# Fitting a nanobody to a greasy strand and helix on a bacterial zinc-finger domain

The target is a transcription factor zinc-finger domain-containing protein from Bacteria. Its chosen site poses a mixed chemical problem. One side is a β-strand rich in large hydrophobic side chains, the other a helix near the end of the chain, also largely greasy, and charged residues of both signs lie around them. A binder must cover the oily surface closely, pair with the strand, and still give the charges suitable partners. Every structure and every effect on binding described here was computed by a structure prediction model, not measured, so whether any of these designs really binds is unknown.

Target sequence: MIPVCPKCDVPLLILRFQEVEVDYCDRCRGLWLDAGEIEELLGPQRDDMLVRALNQPAEARPTRYLCPRCDQPLHEIPVLDVKLDRCPTGHGLWFDDGELRRVLARGGAQESVAYLNALFGKT

Starting nanobody: QVQLQESGGGLVQPGGSLRLSCSASGSISGFDLMGWYRQALGKQRELVANIFSLNIEAYIDSVKGRFTISRDNAKNMVYLQMNSLKPEDTAVYFCNAVKDISRRGDPEYQYWGQGTQVTVSS

Here is the predicted structure of the unmutated complex.
Amino acid sequence: MIPVCPKCDVPLLILRFQEVEVDYCDRCRGLWLDAGEIEELLGPQRDDMLVRALNQPAEARPTRYLCPRCDQPLHEIPVLDVKLDRCPTGHGLWFDDGELRRVLARGGAQESVAYLNALFGKT
Amino acid sequence: QVQLQESGGGLVQPGGSLRLSCSASGSISGFDLMGWYRQALGKQRELVANIFSLNIEAYIDSVKGRFTISRDNAKNMVYLQMNSLKPEDTAVYFCNAVKDISRRGDPEYQYWGQGTQVTVSS
Repeated sequence: MIPVCPKCDVPLLILRFQEVEVDYCDRCRGLWLDAGEIEELLGPQRDDMLVRALNQPAEARPTRYLCPRCDQPLHEIPVLDVKLDRCPTGHGLWFDDGELRRVLARGGAQESVAYLNALFGKT
Repeated sequence: QVQLQESGGGLVQPGGSLRLSCSASGSISGFDLMGWYRQALGKQRELVANIFSLNIEAYIDSVKGRFTISRDNAKNMVYLQMNSLKPEDTAVYFCNAVKDISRRGDPEYQYWGQGTQVTVSS
């Protein structure tokens, strides 16, 4: 089955992005990262509080948007000044346009931010 | 202005391989996005693979793991290595270049080759 964008219901593209494969929606510019991939992009000097927020304990805050891996409702989690969508069974995270850039910039992952600029354009 | 010319198409059996090349008449180092599209008879042109600046690669699901896009800015070349070819890969393949990714919807910022035929038939 081809994974689809939780927001747009169109097929996701497969991106090879700094040694990881992520799923990308060309329509809304959102990104799906499988579990563990955000830590890879943040790198070894990542902010422990940021990682802890990304892995915060489960809390039932379901949305209408479905996990691209299992079709269970994604649950909203607060991270920094954004609300991310997380699979309750641990498959990964959905980032709306601009959200991954914001998280990576806060975490000091400037090389990863430069790669996001290649996808979305410079301002 | 850049002109693009594809080569490397042909007839191949299922399971075979082909390598498409796209030669540019000018520098491609300033282009944000290069890519390969394909158009099967009676169908609309569809994206196959993109390569962004910093060599980020994107693929449609049906070719992932079988096709590899690459570019060589020094030679002004873009390649598509196609392995494990299937009959449904039969199409005319077009090279595409976009100067400014923020303007990729504007035809004045897009350049296209003439296409090369790939036929996968037993």

Both chains are numbered sequentially from their first residue. In the starting model, the nanobody's CDR2 ran along the target strand L13–F17, with E57 and Y59 making backbone hydrogen bonds to target R16 and I14. F52, L54 and I56 faced Y115 and L119 on the target helix. From CDR3, I101 reached L119, and R104 formed a salt bridge with D26 while sitting near the like-charged R29.

## L54F and Y59V

The first mutant carried two CDR2 replacements. L54 had rested against target Y115, and Y59 had paired its backbone with that of I14. Predicted affinity fell sharply, and the parent was kept. The model no longer placed the binder with confidence, so no new contacts can be read. Loss of the aromatic ring at 59 may have contributed, though the pair cannot be separated.

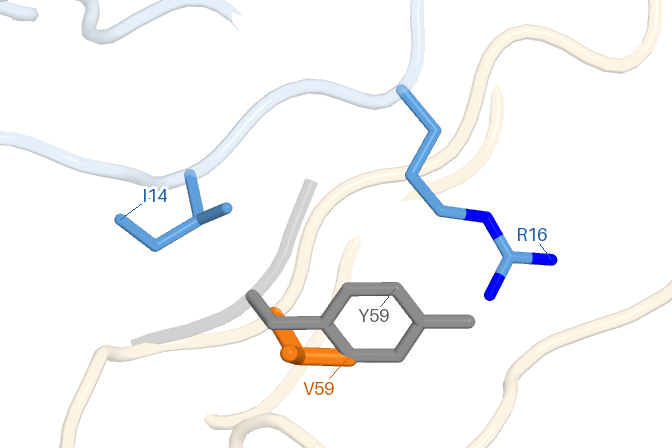
Close-up of Y59V laid onto the parent's pose, with the old side chain in gray, the new one in orange and target residues I14 and R16 in blue. Only one of the repeated predictions is pictured each time, with dashes for its possible hydrogen bonds; the text goes by what most predictions agree on, which may be fewer bonds.

## L54I and R104Y

Here L54, again the residue against Y115, became isoleucine, while R104, the salt-bridge partner of target D26, became tyrosine. Predicted binding was greatly reduced and the parent stood. The interface could not be modelled reliably. Tyrosine has no positive charge to offer D26, a probable part of the cost.

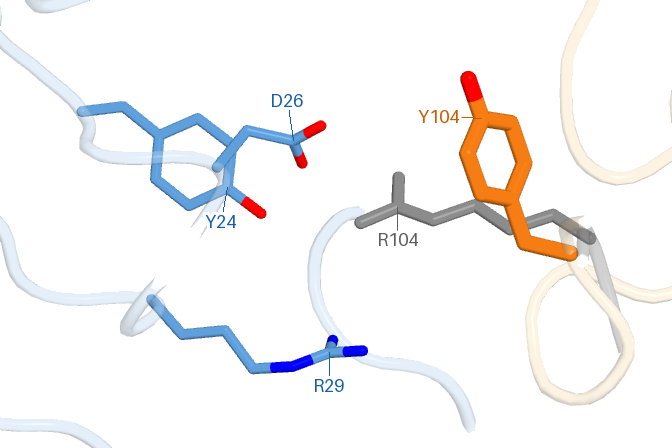
Close-up of R104Y laid onto the parent's pose, with target residues Y24, D26 and R29.

## Y59F and S102T

This mutant removed the hydroxyl of Y59, whose listed contact was the backbone pairing with I14, and added a methyl group at S102, a CDR3 residue with no lasting contact to the target. Predicted affinity rose by a large margin, and both replacements were carried forward. F59 kept the backbone bond and laid its ring against I14 and R16, while T102 lightly met F120 and G121. The added hydrophobic contact probably helped, but the two changes were not tested apart.

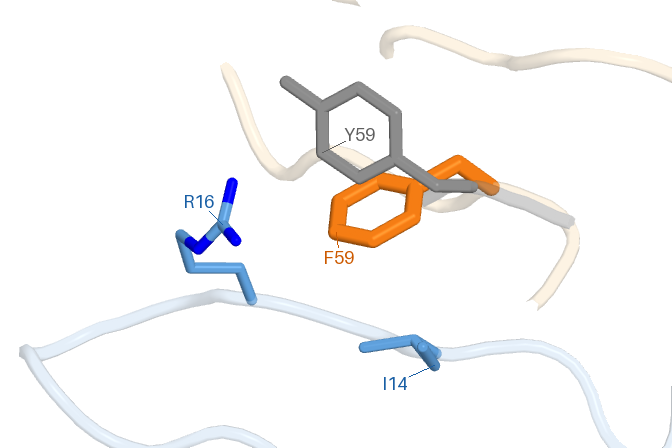
Close-up of Y59F beside target residues I14 and R16.

## F31L, S53E and A58L

Three replacements came together. F31 in CDR1 had no stable target contact, S53 only grazed A118, and A58 lightly touched I14 and L15. Predicted binding was improved, and all three entered the new parent. L31 still met nothing and E53 still just grazed A118, but L58 now filled space against L13, L15 and Y24. A larger greasy side chain on a greasy strand is the likeliest source of the gain, though the other two changes cannot be excluded.

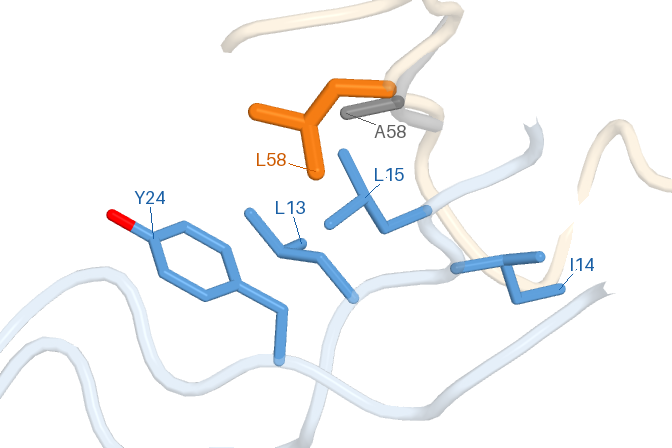
Close-up of A58L with target residues L13, I14, L15 and Y24.

## I101L and R104G

Both replacements fell in CDR3. I101 had made light contacts with A118, L119, F120 and G121, and R104 held its salt bridge to D26. Predicted affinity dropped steeply, leaving the parent in place, and the binder's position became uncertain. Glycine has no side chain with which to answer D26, which may explain much of the loss; the share due to leucine is unknown.

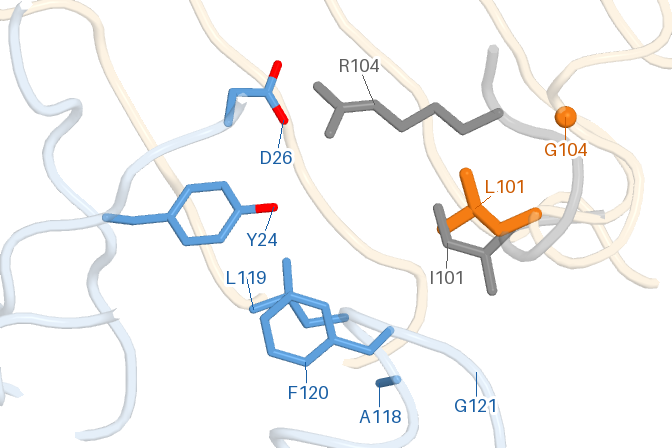
Close-up of I101L and R104G laid onto the parent's pose, with target residues Y24, D26, A118, L119, F120 and G121.

## N55D and I101P

N55 had brushed against target R16, and I101 had its light contacts along A118 to G121. With aspartate and proline in their places, the mutant was predicted to bind far less well, and it was set aside. No dependable arrangement emerged. Proline restricts the backbone and could have disturbed the loop, whereas a negative charge near R16 is not an obvious fault.

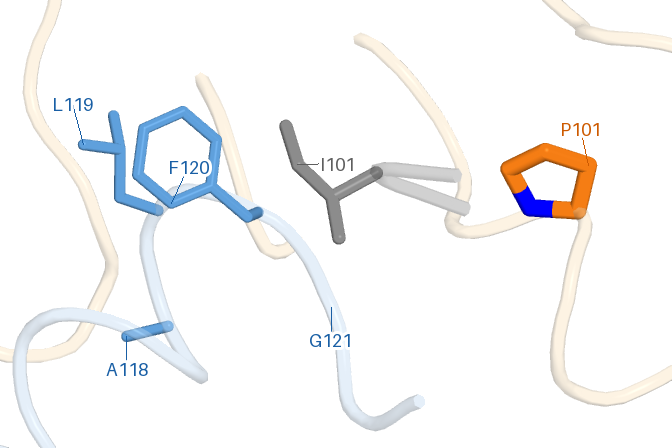
Close-up of I101P laid onto the parent's pose, with target residues A118, L119, F120 and G121.

## F59Y and I101V

This mutant restored tyrosine at 59, where the phenylalanine had paired with I14 and covered I14 and R16, and trimmed I101 to valine. Predicted binding was improved, so both replacements were kept. Y59 retained the backbone bond but not the listed side-chain packing, and V101 made the same light contacts as before. Elsewhere, I60 gained contact with L13 and R104 gained a hydrogen bond to the backbone of L119, while D61 lost its contact with I14. These gains may account for the rise, but they cannot be assigned to either replacement.

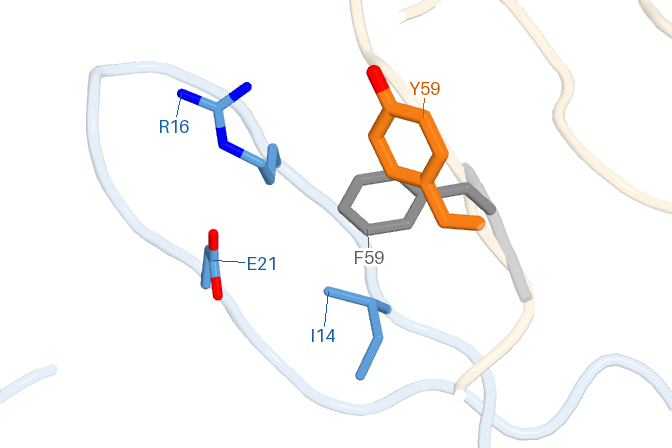
Close-up of F59Y with target residues I14, R16 and E21.

## L54N and L58F

In the new parent, L54 nestled among A114, Y115 and A118, and L58 covered L13, L15 and Y24. Asparagine and phenylalanine took their places. Predicted affinity collapsed, and the parent remained. The complex was no longer modelled confidently. A polar side chain at 54 suits that greasy patch poorly, and the bulk of phenylalanine at 58 may have added to the trouble.

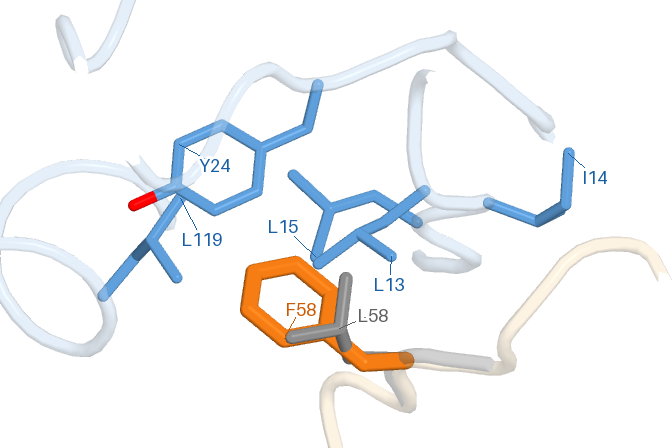
Close-up of L58F laid onto the parent's pose, with target residues L13, I14, L15, Y24 and L119.

## E57I and Y59K

E57 had joined R16 through both a backbone hydrogen bond and a salt bridge, and Y59 had its backbone bond to I14. Isoleucine and lysine replaced them. The result was a large predicted loss, with the parent unchanged and no trustworthy binding arrangement. Isoleucine cannot balance the charge of R16, the clearest likely cause.

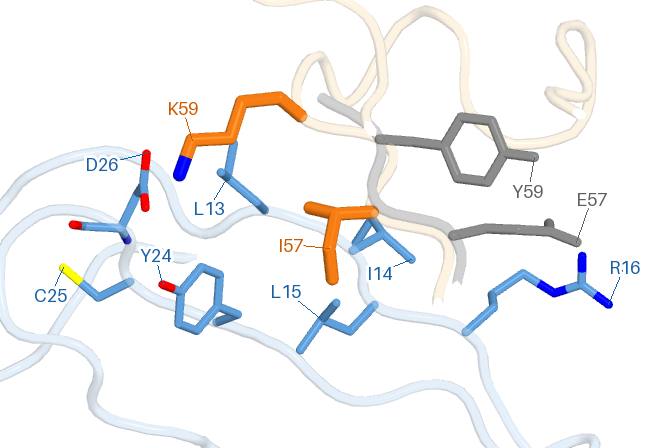
Close-up of E57I and Y59K laid onto the parent's pose, with target residues L13, I14, L15, R16, Y24, C25 and D26.

## Y59L and T102Q

Y59, still paired with I14, became leucine, and T102, in light contact with F120 and G121, became glutamine. Predicted binding was much reduced, so neither replacement was adopted. The binder shifted on the target: neither new residue held a lasting contact, L54 lost A114, and I60 lost L13. Leucine is greasy but not aromatic, which hints that the ring at 59 matters, although glutamine could also have contributed.

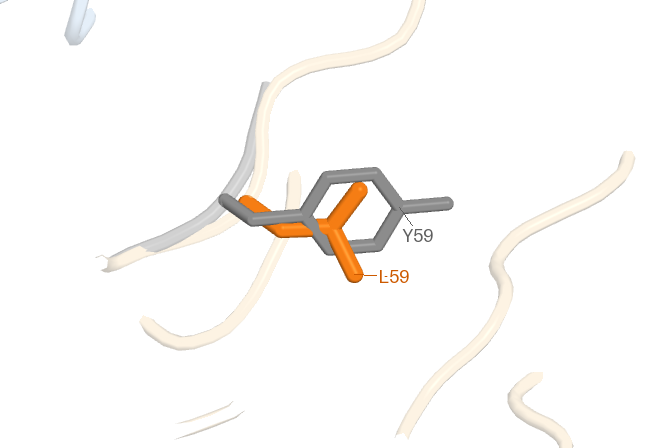
Close-up of Y59L with the old binder laid onto the new pose, where no target residue is close enough to be drawn.

## E57D and Y59E

Aspartate replaced E57, the partner of R16, and glutamate replaced Y59, the partner of I14. Predicted affinity fell heavily, and the parent was retained. Contacts could not be assigned with confidence. Aspartate keeps the negative charge but is shorter, so reach toward R16 may matter; glutamate also removed the ring at 59.

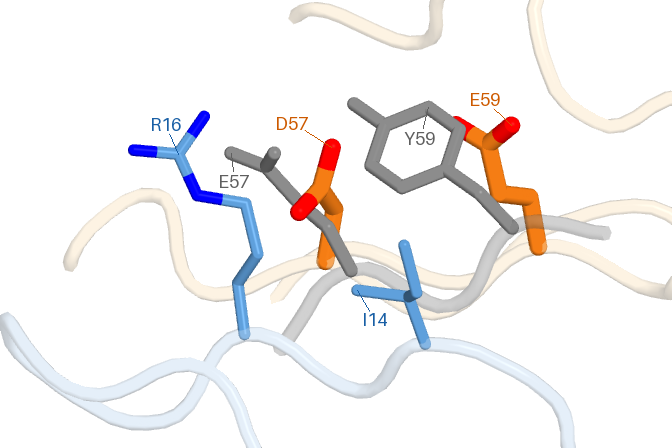
Close-up of E57D and Y59E with target residues I14 and R16.

## F52L and V101I

F52 had lain against L119, and V101 had lightly touched A118 through G121. The mutant put leucine at 52 and returned isoleucine to 101. It was predicted to be a far weaker binder and was not carried on. The model gave no reliable interface. Leucine offers less surface than phenylalanine to cover L119, a plausible but unisolated reason.

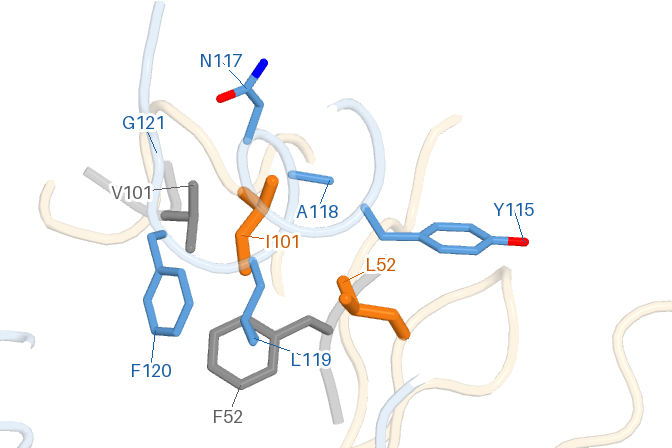
Close-up of V101I and F52L with target residues Y115, N117, A118, L119, F120 and G121.

## L54I and L58N

L54, set among A114, Y115 and A118, became isoleucine; L58, against L13, L15 and Y24, became asparagine. Predicted binding was again sharply reduced, and the parent held its place without a confident model of the mutant. Asparagine puts a polar group against a largely hydrophobic surface, which probably counted against it.

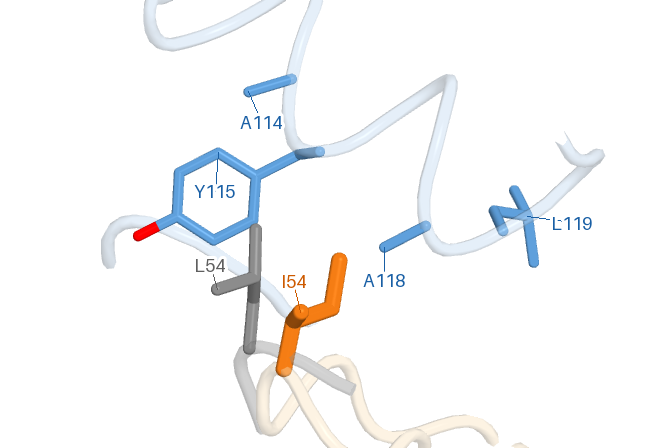
Close-up of L54I laid onto the parent's pose, with target residues A114, Y115, A118 and L119.

## F52L, L54V and N55Y

This mutant changed three neighbors in CDR2: F52, which covered L119; L54, which met A114, Y115 and A118; and N55, which only brushed R16. Predicted affinity fell by a wide margin, and none of the replacements was kept. The binder could not be placed securely. Two smaller hydrophobic side chains would cover less of the helix, although the bulky tyrosine may have mattered too.

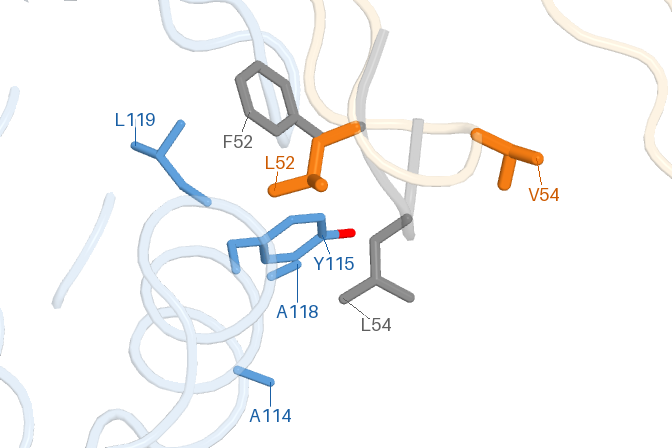
Close-up of F52L and L54V laid onto the parent's pose, with target residues A114, Y115, A118 and L119.

## I56K and L58T

I56 had sat against F17 and Y115, and L58 against L13, L15 and Y24. Lysine and threonine replaced them. The predicted loss was large, the parent stayed, and the modelled interface was not credible. A charged lysine facing two aromatic residues, beside a smaller and more polar threonine, probably weakened the greasy core.

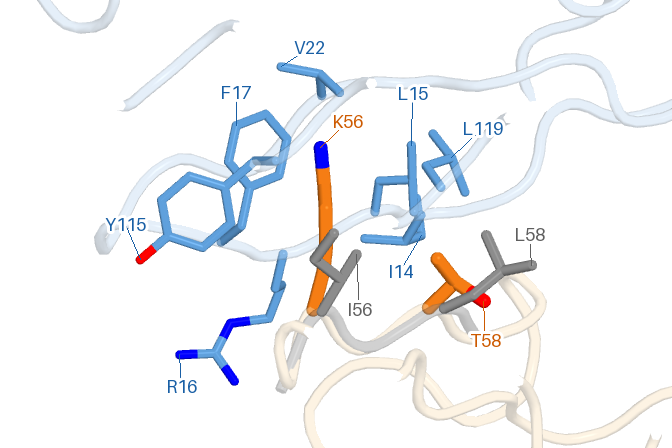
Close-up of I56K and L58T laid onto the parent's pose, with target residues I14, L15, R16, F17, V22, Y115 and L119.

## V101I and T102S

Both CDR3 residues made light contacts, V101 with A118 through G121 and T102 with F120 and G121. Isoleucine and serine took their places. Predicted binding was reduced, though less drastically than in many other mutants, and the parent was kept. I101 no longer touched F120, and S102 held no lasting contact. The missing methyl group at 102 may explain part of the decline.

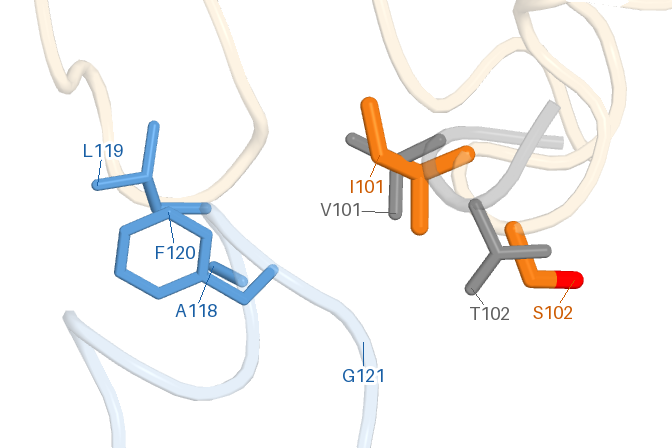
Close-up of V101I and T102S with target residues A118, L119, F120 and G121.

## L54Y and R104L

L54 still met A114, Y115 and A118. R104 bridged to D26, hydrogen-bonded to Y24 and to the backbone of L119, and tolerated R29 nearby. With tyrosine and leucine instead, predicted affinity plunged and the parent stood. No firm interface was recovered. Leucine can make neither the salt bridge nor the side-chain hydrogen bonds of arginine, a likely major cost.

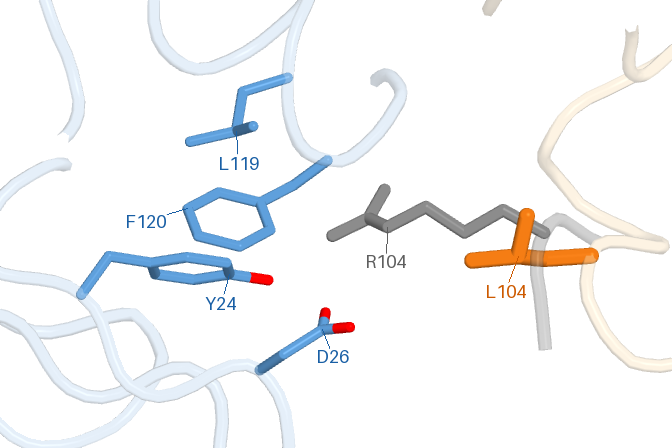
Close-up of R104L laid onto the parent's pose, with target residues Y24, D26, L119 and F120.

## The best design

The overall best was the mutant that introduced F59Y and I101V. Relative to the start it carried F31L, S53E, A58L, I101V and S102T, with Y59 back to its original identity. Its predicted affinity was far above that of the starting design, and its interface was modelled with confidence.

Final nanobody: QVQLQESGGGLVQPGGSLRLSCSASGSISGLDLMGWYRQALGKQRELVANIFELNIELYIDSVKGRFTISRDNAKNMVYLQMNSLKPEDTAVYFCNAVKDVTRRGDPEYQYWGQGTQVTVSS

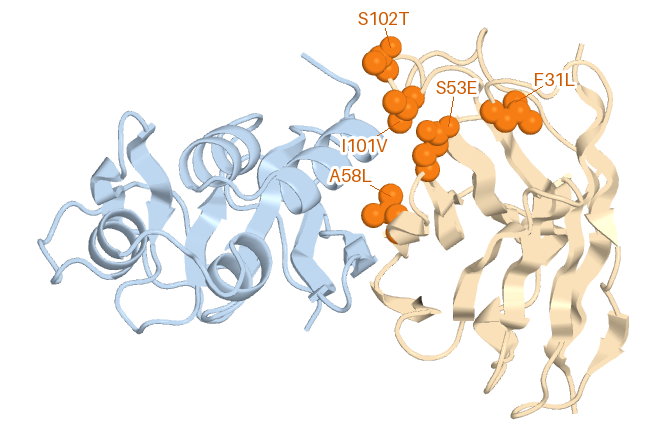
The whole final complex, with the target in pale blue, the binder in pale orange and the side chains that differ from the start as orange spheres.

## What this target wants from a binder

The predictions favor a hydrophobic CDR2 laid between the target's strand and helix. Position 52 favored phenylalanine against L119, and 54 favored leucine among A114, Y115 and A118; every alternative tried at either position failed, but always in company. Isoleucine at 56 suited F17 and Y115. Leucine at 58 suited L13, L15 and Y24, while phenylalanine, asparagine and threonine appeared only in failed combinations.

Along the strand, glutamate at 57 answered R16 in both charge and reach. Position 59 accepted tyrosine or phenylalanine, whereas valine, leucine, lysine and glutamate all accompanied large losses, so an aromatic residue is the safer choice. In CDR3, arginine at 104 was the polar anchor, serving D26, Y24 and the backbone of L119. Valine at 101 and threonine at 102 were favored more tentatively, since their contacts were light and their effects were never isolated.

What to avoid, then, is polarity or charge within the greasy CDR2 surface, loss of the charged partners for R16 and D26, and the assumption that one hydrophobic side chain can stand in for another. Because nearly all these lessons come from combined replacements, single changes would be the best way to test them.